The starting design is an antibody Fv that sits against a bacterial SnoaL-like domain-containing protein, with its heavy chain making most of the contacts. All structures and binding outcomes described here are computed, not measured.

Target: MPPEDIVAGQLAAYNRRDLEQFLSYYADPVRLCSFPSGEELADLSGPAFRPRYQALFESSPNLRATVSSRITLGDIVIDEELVTGFMGDRTIQAVAIYQVGPDKIERVWFVDRGLAARDQRREEQQ

Starting design: VH: QVQLVQSGAEVKKPGASVKVSCKASGYNFTAHFINWMRQAPGQGLEWMGWILGLFNWTKYADKFQGRVTFTLDTSISTAYMELSRLRSDDTAVYYCAREDNKSRAFDYWGQGTLVTVSS VL: DVVMTQSPLSLPVTLGQPASISCRSSQSVLSDKGNNYLHWYLQKPGQSPQLLIYKASNRASGVPDRFSGSGSGTDFTLKISRVEAEDVGVYYCMQSLHEPSTFGQGTKLEIK

Predicted structure:
């Protein structure tokens, strides 16, 4: 399965808040990190991955991620995302970088940017 | 029961830094935004920004960008606010508050930490 | 920034009488999902703020039913049906839809 199809599959599961199908696209363990520092997000990686996304889905009944831009090169997929319904209808702009193994996502970097969040008020009004 | 307990009052000179702690209990610490506010003597409330431990994300009000840093120590369920290059007009009571995930209201507040900046 | 304007800023009230506080926002605080992210807090003398009303009209846990909130979009009201001595303090509205979150100037309620 092409790397971009794996990433699209987990996004569809995310948008349904289908925890088991969402997890099925990820390696066990998966490593989630900040970008550009590369620091591992211990509260989101490995054994923390399942309970954290479970809590997110439970607290976010209107959760929806829309990809505005996607770049694919080899086993790397980069998505610019607008996430609405995040914890009480909050809107988050994020960039996620996926490293996709043969059949599962093995590593994720989230761009560690308050800068991405600065323009949220315009997007929250939509 | 949800509780936020802040560190004690501080007296600082202009140009110094202060680091205020906010110890949380009674809930899933990293799964809620922690917001920071301040209140100058006799004045209203001013939002300084938030931190979300789940993704290690922060947002700073533009006024404080470059002078304030929010951090967490998740092993002890404690949030920190550090304000640098203090001025006399930074004299205020500083508050941490938990944000409720559904309402986005600040439903539990710390008791406040008085920071006095004087020469 | 969304400006929150409270009226009045000073509210002397006779014990047992009703009180009403207005809050207006410079932009709508009604989300596209139909939620008004407008909240009311009371700061009693010497205390930290405490949540009274969330999302315009919902009483927080432990808040007496003499407190009620109403309004939508840009115009909101907090009402106290019968003021008691323990209601003395400064009342703040706050919006949390737009960043930065912003507070009104405060309304000081006093018993006259």
């Amino acid at each position: 399965m092409p790397p971009e199809d794996i990433v699209a599959g987990q996004l569809a599961a995310y948008n349904r808040r289908d925890l088991e199908q969402f997890l099925s696209y990820y390696a066990d363990p998966v490593r989630l990190c900040s970008f550009p520092s590369g620091e591992e997000l211990a509260d989101l990686s490995g054994p923390a991955f399942r309970p954290r996304y479970q809590a997110l889905f439970e607290s976010s009944p209107n959760l929806r991620a829309t990809v505005s831009s996607r770049i694919t090169l080899g086993d790397i997929v980069i998505d610019e995302e607008l996430v609405t319904g995040f914890m009480g209808d909050r809107t988050i702009q994020a960039v996620a970088i996926y490293q996709v193994g043969p059949d599962k996502i093995e590593r994720v970097w989230f761009v560690d940017r308050g800068l991405a969040a600065r323009d949220q008020r315009r997007e929250e009004q939509q | 029961q949800v509780q936020l307990v802040q560190s004690g009052a501080e007296v600082k000179k202009p140009g110094a830094s202060v680091k205020v702690s906010c110890k949380a209990s009674g809930y899933n610490f990293t799964a809620h935004f922690i917001n920071w506010m301040r209140q100058a003597p006799g004045q209203g409330l001013e939002w300084m920004g938030w931190i979300l431990g789940l993704f290690n994300w922060t947002k700073y009000a533009d006024k404080f960008q470059g002078r304030v840093t929010f951090t967490l120590d998740t092993s002890i369920s404690t949030a920190y606010m550090e304000l640098s290059r203090l001025r006399s007009d930074d004299t205020a009571v500083y508050y941490c508050a938990r944000e409720d995930n559904k309402s986005r209201a600040f439903d539990y507040w710390g008791q406040g930490t008085l920071v006095t900046v004087s020469s | 920034d969304v400006v929150m304007t409270q009226s009045p800023l000073s509210l002397p009230v006779t014990l047992g009488q009703p009180a009403s506080i207005s809050c207006r926002s410079s932009q709508s605080v009604l989300s596209d999902k139909g939620n008004n992210y407008l909240h009311w807090y009371l700061q009693k003398p010497g205390q930290s703020p405490q949540l009274l009303i969330y999302k315009a009209s919902n009483r927080a846990s432990g808040v007496p039913d003499r407190f009620s909130g109403s309004g939508s979009g840009t115009d909101f009201t907090l009402k106290i049906s019968r003021v008691e001595a323990e209601d003395v303090g400064v009342y703040y509205c706050m919006q949390s839809l737009h960043e930065p979150s912003t507070f009104g100037q405060g309304t000081k309620l006093e018993i006259k």

Numbering runs sequentially along each chain, not by an antibody scheme. In CDR-H2, heavy-chain Leu52, Leu54, Phe55 and Trp57 cover a hydrophobic target patch that includes Leu44, Phe86, Met87 and Ile92. CDR-H3 and the light chain meet the target's charged Asp89 and Arg90, while CDR-H1 reaches target Arg52.

## Heavy-chain T30R/R104W

Heavy-chain Thr30 hydrogen-bonds to target Arg52, and heavy-chain Arg104 rests against target Gly88 and Arg90. Does T30R/R104W improve or worsen predicted binding?

It worsens it greatly, and no reliable pose emerges. Repulsion from target Arg52 or the bulk of tryptophan could be responsible.

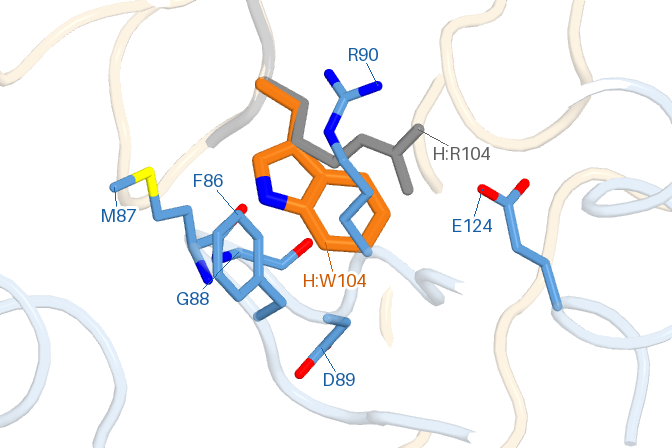
Heavy-chain R104W, overlaid on the earlier pose, with the old side chain gray, the new one orange and target residues including Gly88, Asp89 and Arg90 blue. Dashes in these pictures mark polar contacts in a single prediction; the discussion ignores those that don't recur across predictions.

## Heavy-chain R104H

Heavy-chain Arg104 holds a positive charge close to another on target Arg90. Does R104H reduce affinity?

No, predicted affinity seems steady, and the start remains the incumbent. In a shifted pose, histidine touches target Gly88 and hydrogen-bonds to the backbone of Asp89, apparently an even trade.

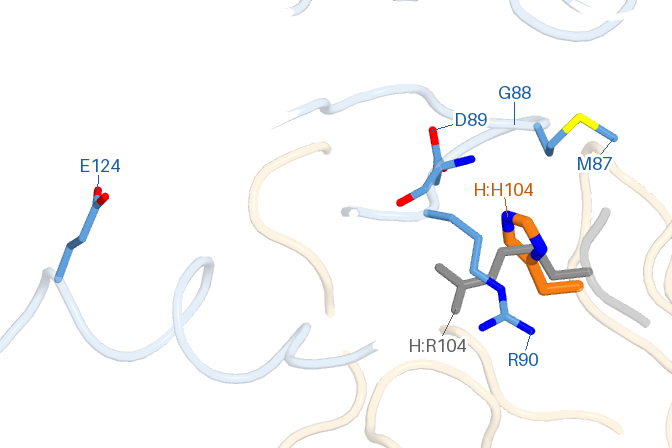
Heavy-chain R104H beside target Gly88, Asp89 and Arg90.

## Heavy-chain L52F/L54R

Heavy-chain Leu52 contacts target Phe86 and Met87, while heavy-chain Leu54 contacts target Leu44 and Arg52. Does L52F/L54R make a better binder?

No, it is predicted to make a far worse one. Phenylalanine keeps both partners, but arginine keeps only target Leu44, and heavy-chain Phe55 loses target Phe86 as the pose moves. A charge may suit this oily patch poorly, though either substitution could contribute.

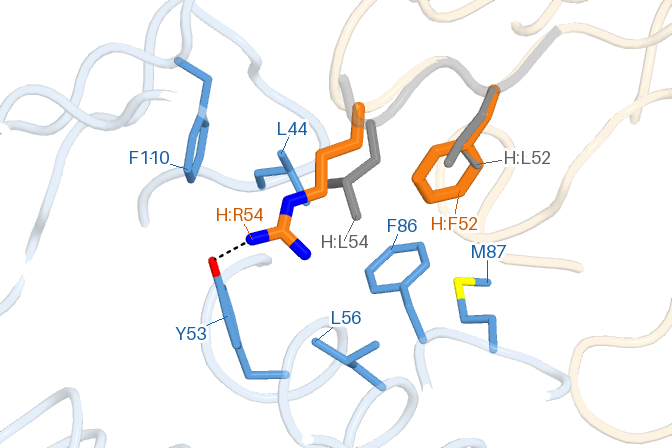
Heavy-chain L52F/L54R near target Leu44, Phe86 and Met87, with the old binder overlaid on the new pose.

## Light-chain K33R

Light-chain Lys33 leans on target Asp89. Does K33R help or hurt binding?

Neither; the prediction looks neutral. Arginine retains that contact and adds target Asn62, so either positive side chain seems acceptable. The incumbent keeps its lysine.

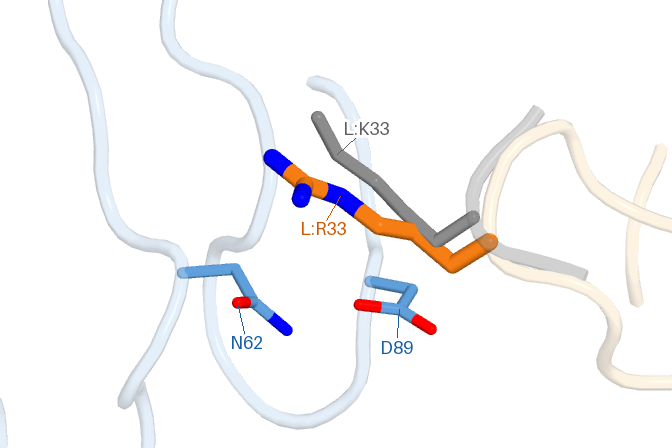
Light-chain K33R with target Asn62 and Asp89.

## Heavy-chain F55G/W57Y

Heavy-chain Phe55 nestles among target Leu44, Phe86 and Phe110, and heavy-chain Trp57 covers target Phe86 and Ile92. Does F55G/W57Y reduce affinity?

Yes, predicted affinity falls sharply. The pose shifts, glycine only grazes the patch, and tyrosine meets target Ile92 and Ala94. Neither reaches target Phe86, suggesting a loss of hydrophobic burial.

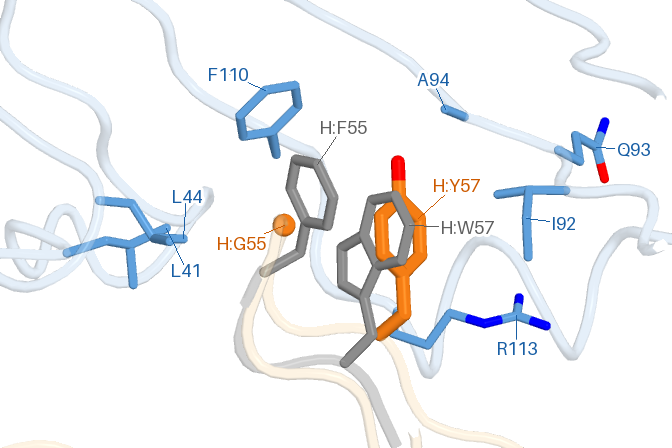
Heavy-chain F55G/W57Y near target Leu44, Ile92, Ala94 and Phe110.

## Heavy-chain F55G

This candidate removes only the heavy-chain Phe55 ring from among target Leu44, Phe86 and Phe110. Does F55G alone make a better binder?

No, a far worse one is predicted, with no dependable pose. This substitution is therefore damaging by itself, probably because glycine leaves a cavity and loosens the loop.

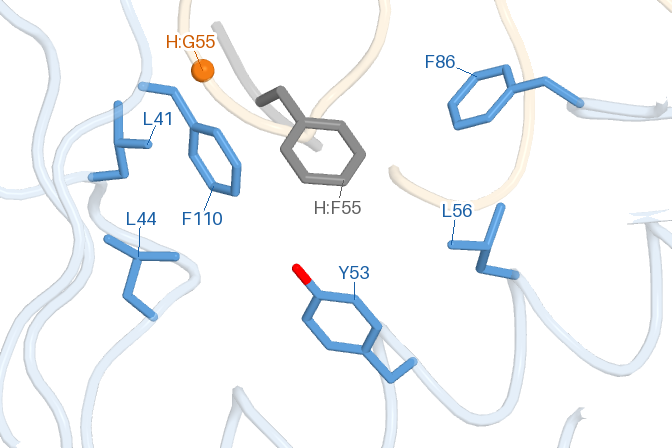
Heavy-chain F55G with target Leu44, Phe86 and Phe110.

## Heavy-chain G53P

Heavy-chain Gly53 just brushes target Asp43. Does G53P improve or worsen binding?

It improves predicted binding, and this candidate becomes the incumbent. Proline only skims target Arg52, but the pose adjusts. Among other changes, heavy-chain Trp57 gains target Leu115 and the backbone of heavy-chain Asn101 hydrogen-bonds to target Arg90, while heavy-chain Thr30 loses its hydrogen bond. Proline may stiffen CDR-H2 in a useful shape.

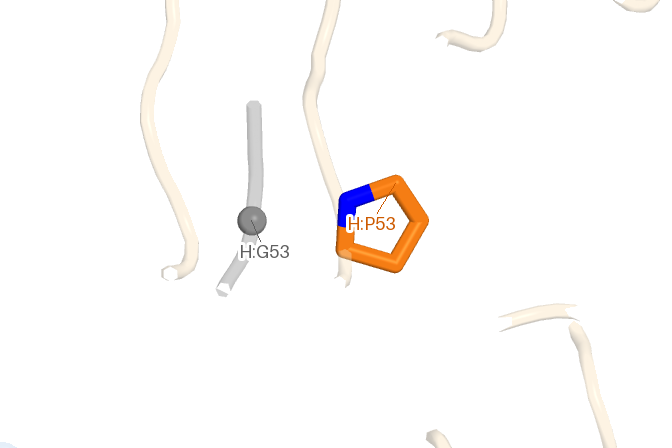
Heavy-chain G53P, with no target residue close enough to draw.

## Heavy-chain R104Q

Heavy-chain Arg104 now forms salt bridges with target Asp89 and Asp119, while staying near target Arg90. Does R104Q reduce affinity?

Yes, computed affinity seems to decrease. The binder adopts a different pose, with glutamine hydrogen-bonding to the backbone of target Arg90. The lost salt bridges are a likely cause, since histidine was tolerated in a design that lacked them.

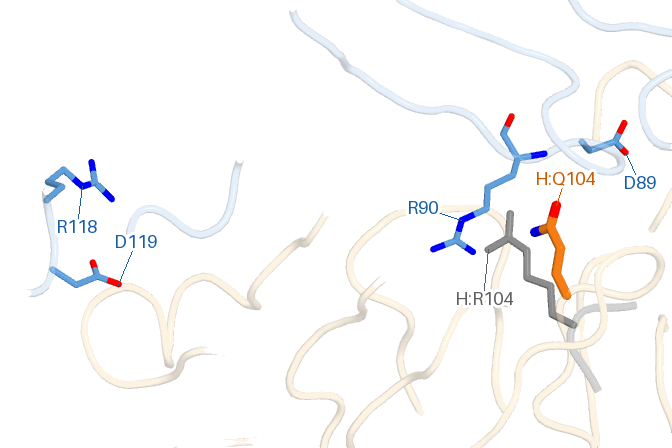
Heavy-chain R104Q among target Asp89, Arg90 and Asp119.

## Heavy-chain K102D/light-chain S101Y

Neither heavy-chain Lys102 nor light-chain Ser101 has a steady target contact. Does K102D/S101Y make a better binder?

Yes, it is predicted to, and both substitutions carry forward. Aspartate barely reaches target Gly88 and tyrosine finds no lasting partner, so the contacts do not explain the gain.

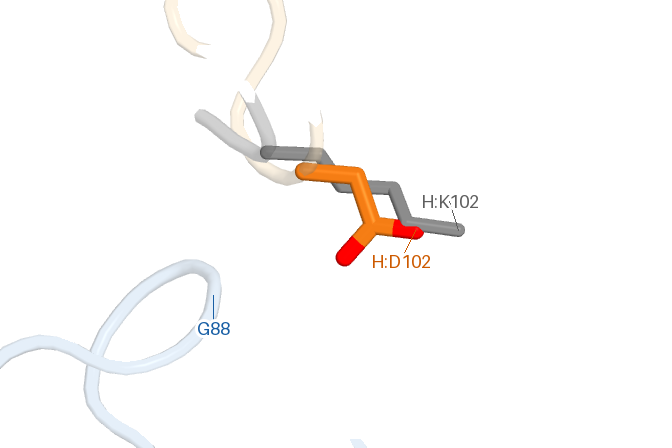
Heavy-chain K102D near target Gly88.

## Heavy-chain T30L/light-chain E99D

Heavy-chain Thr30 rests on target Arg52. Light-chain Glu99, which initially paired with target Arg90, now has no stable contact. Does T30L/E99D strengthen or weaken binding?

It strengthens modelled binding, and both substitutions join the incumbent. Leucine spans target Arg52 and Ala55, while aspartate stays unengaged. Extra nonpolar contact with the target helix is a plausible reason, although the pair changes together.

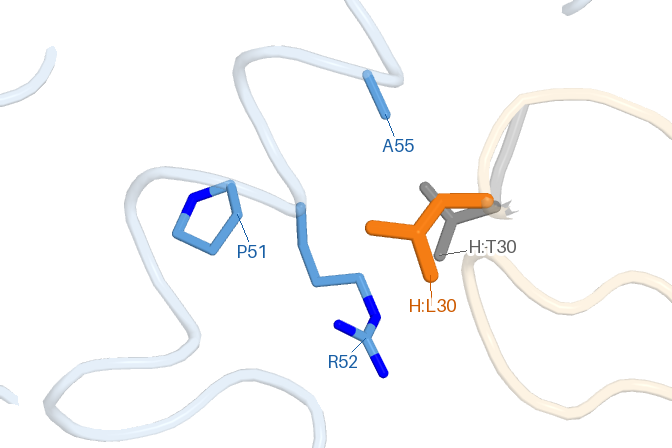
Heavy-chain T30L beside target Pro51, Arg52 and Ala55.

## Heavy-chain P53L

Heavy-chain Pro53 makes only glancing contact with target Arg52. Does P53L reduce affinity?

Yes, predicted affinity drops. Leucine touches just as lightly, and target Ala55 passes from heavy-chain Leu30 to Ala31. With proline outperforming both glycine and leucine, backbone shape seems to matter here.

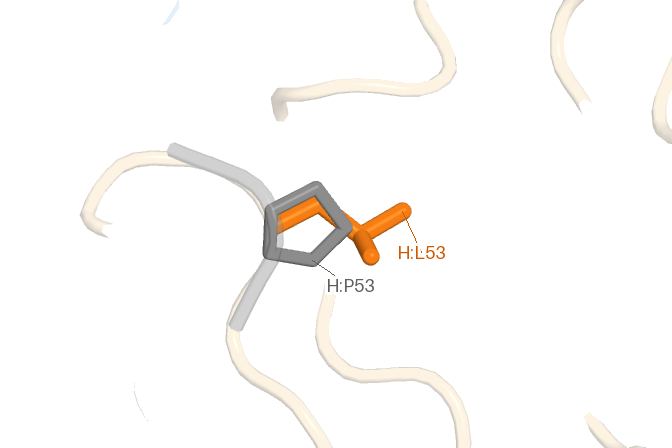
Heavy-chain P53L, with no target residue in drawing range.

## Heavy-chain F106L/light-chain D99E

Heavy-chain Phe106 and light-chain Asp99 both lack consistent target contacts. Does F106L/D99E make a better binder?

No, it is predicted to be much the same, so the incumbent stays. The pose shifts, but neither new residue engages. Restoring glutamate at no evident cost hints that heavy-chain T30L drove the earlier gain.

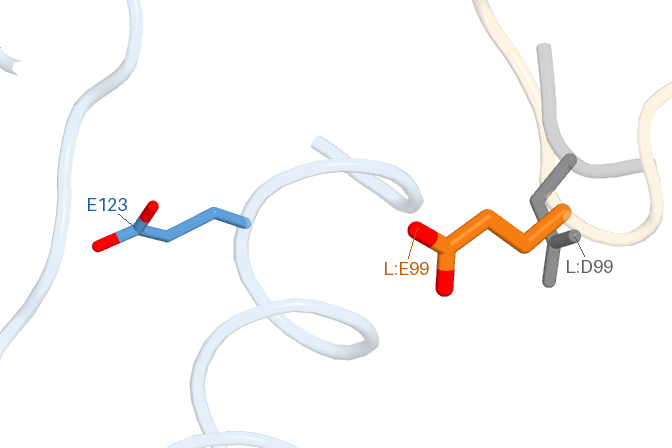
Light-chain D99E near target Glu123.

## Heavy-chain L30F/L54F

Heavy-chain Leu30 and Leu54 both touch target Arg52 and Ala55, and the second leucine also reaches target Leu56 and Phe86. Does L30F/L54F improve or worsen binding?

It worsens predicted binding severely. Both positions lose target Ala55, and heavy-chain Phe54 gives up target Phe86 while gaining Leu44, Tyr53 and Met87. In the shifted pose, heavy-chain Phe33 and Phe55 lose contacts too, suggesting that the larger rings displace their neighbors.

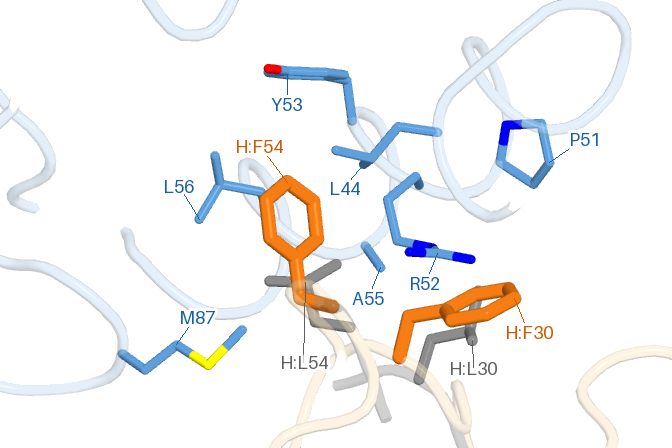
Heavy-chain L30F/L54F among target Leu44, Arg52, Ala55, Leu56 and Met87.

## Heavy-chain W57F/E99D

Heavy-chain Trp57 lies against target Phe86, Ile92 and Gly114, and heavy-chain Glu99 forms a salt bridge with target Arg90. Does W57F/E99D reduce affinity?

Yes, affinity is expected to decrease. Phenylalanine keeps only target Gly114, while aspartate preserves the salt bridge. Reduced packing or poorer geometry from the shorter acid could explain the loss.

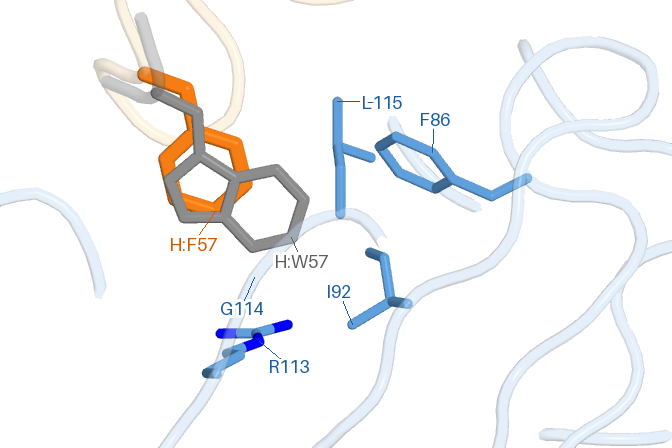
Heavy-chain W57F with target Phe86, Ile92 and Gly114.

## Heavy-chain W57F/light-chain H98N

Heavy-chain Trp57, on target Phe86, Ile92 and Gly114, now changes alongside light-chain His98, which has no steady partner. Does W57F/H98N make a better binder?

No, the prediction is about level, and the incumbent stands. After a shift, phenylalanine meets target Arg113 and Gly114, asparagine grazes target Arg122, and heavy-chain Phe55 gains target Ile92 and Arg113. This casts suspicion on heavy-chain E99D in the previous candidate, though repacking may compensate here.

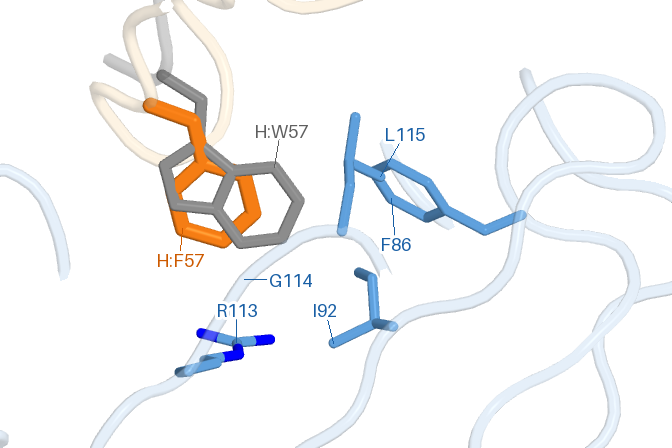
Heavy-chain W57F near target Ile92, Arg113 and Gly114.

## What this target wants

The best design carries heavy-chain T30L/G53P/K102D and light-chain E99D/S101Y. It is predicted to bind far better than the start, with a confidently modelled interface.

Final design: VH: QVQLVQSGAEVKKPGASVKVSCKASGYNFLAHFINWMRQAPGQGLEWMGWILPLFNWTKYADKFQGRVTFTLDTSISTAYMELSRLRSDDTAVYYCAREDNDSRAFDYWGQGTLVTVSS VL: DVVMTQSPLSLPVTLGQPASISCRSSQSVLSDKGNNYLHWYLQKPGQSPQLLIYKASNRASGVPDRFSGSGSGTDFTLKISRVEAEDVGVYYCMQSLHDPYTFGQGTKLEIK

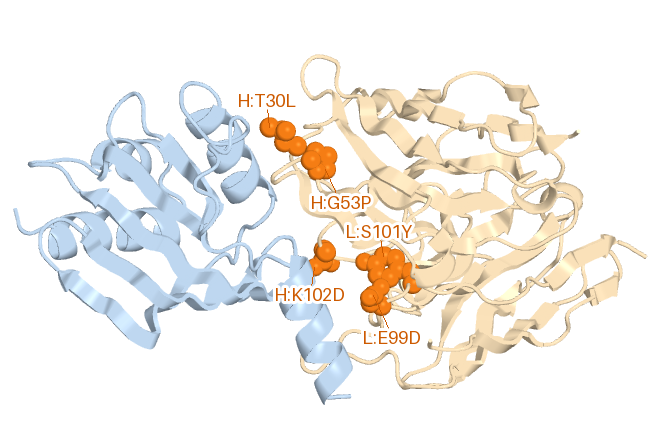
The final complex, with the target pale blue, the binder pale orange and side chains that differ from the start as orange spheres.

The predictions favor a hydrophobic CDR-H2 over the patch around target Phe86: heavy-chain Leu52, Leu54 and Phe55, an aromatic residue at 57, and Pro53, probably to set the loop's shape. Heavy-chain Leu30 extends that coverage along the target helix.

At the charged edge, they favor complementary partners. Heavy-chain Glu99 pairs with target Arg90, while heavy-chain Arg104, light-chain Tyr37 and a positive residue at light-chain 33 surround target Asp89.

In the heavy chain, they disfavor stripping the ring from 55, replacing Pro53, or neutralizing Arg104 once it forms salt bridges. Arginine or phenylalanine at heavy-chain 30 and 54 also looks risky, though that evidence comes only from paired substitutions.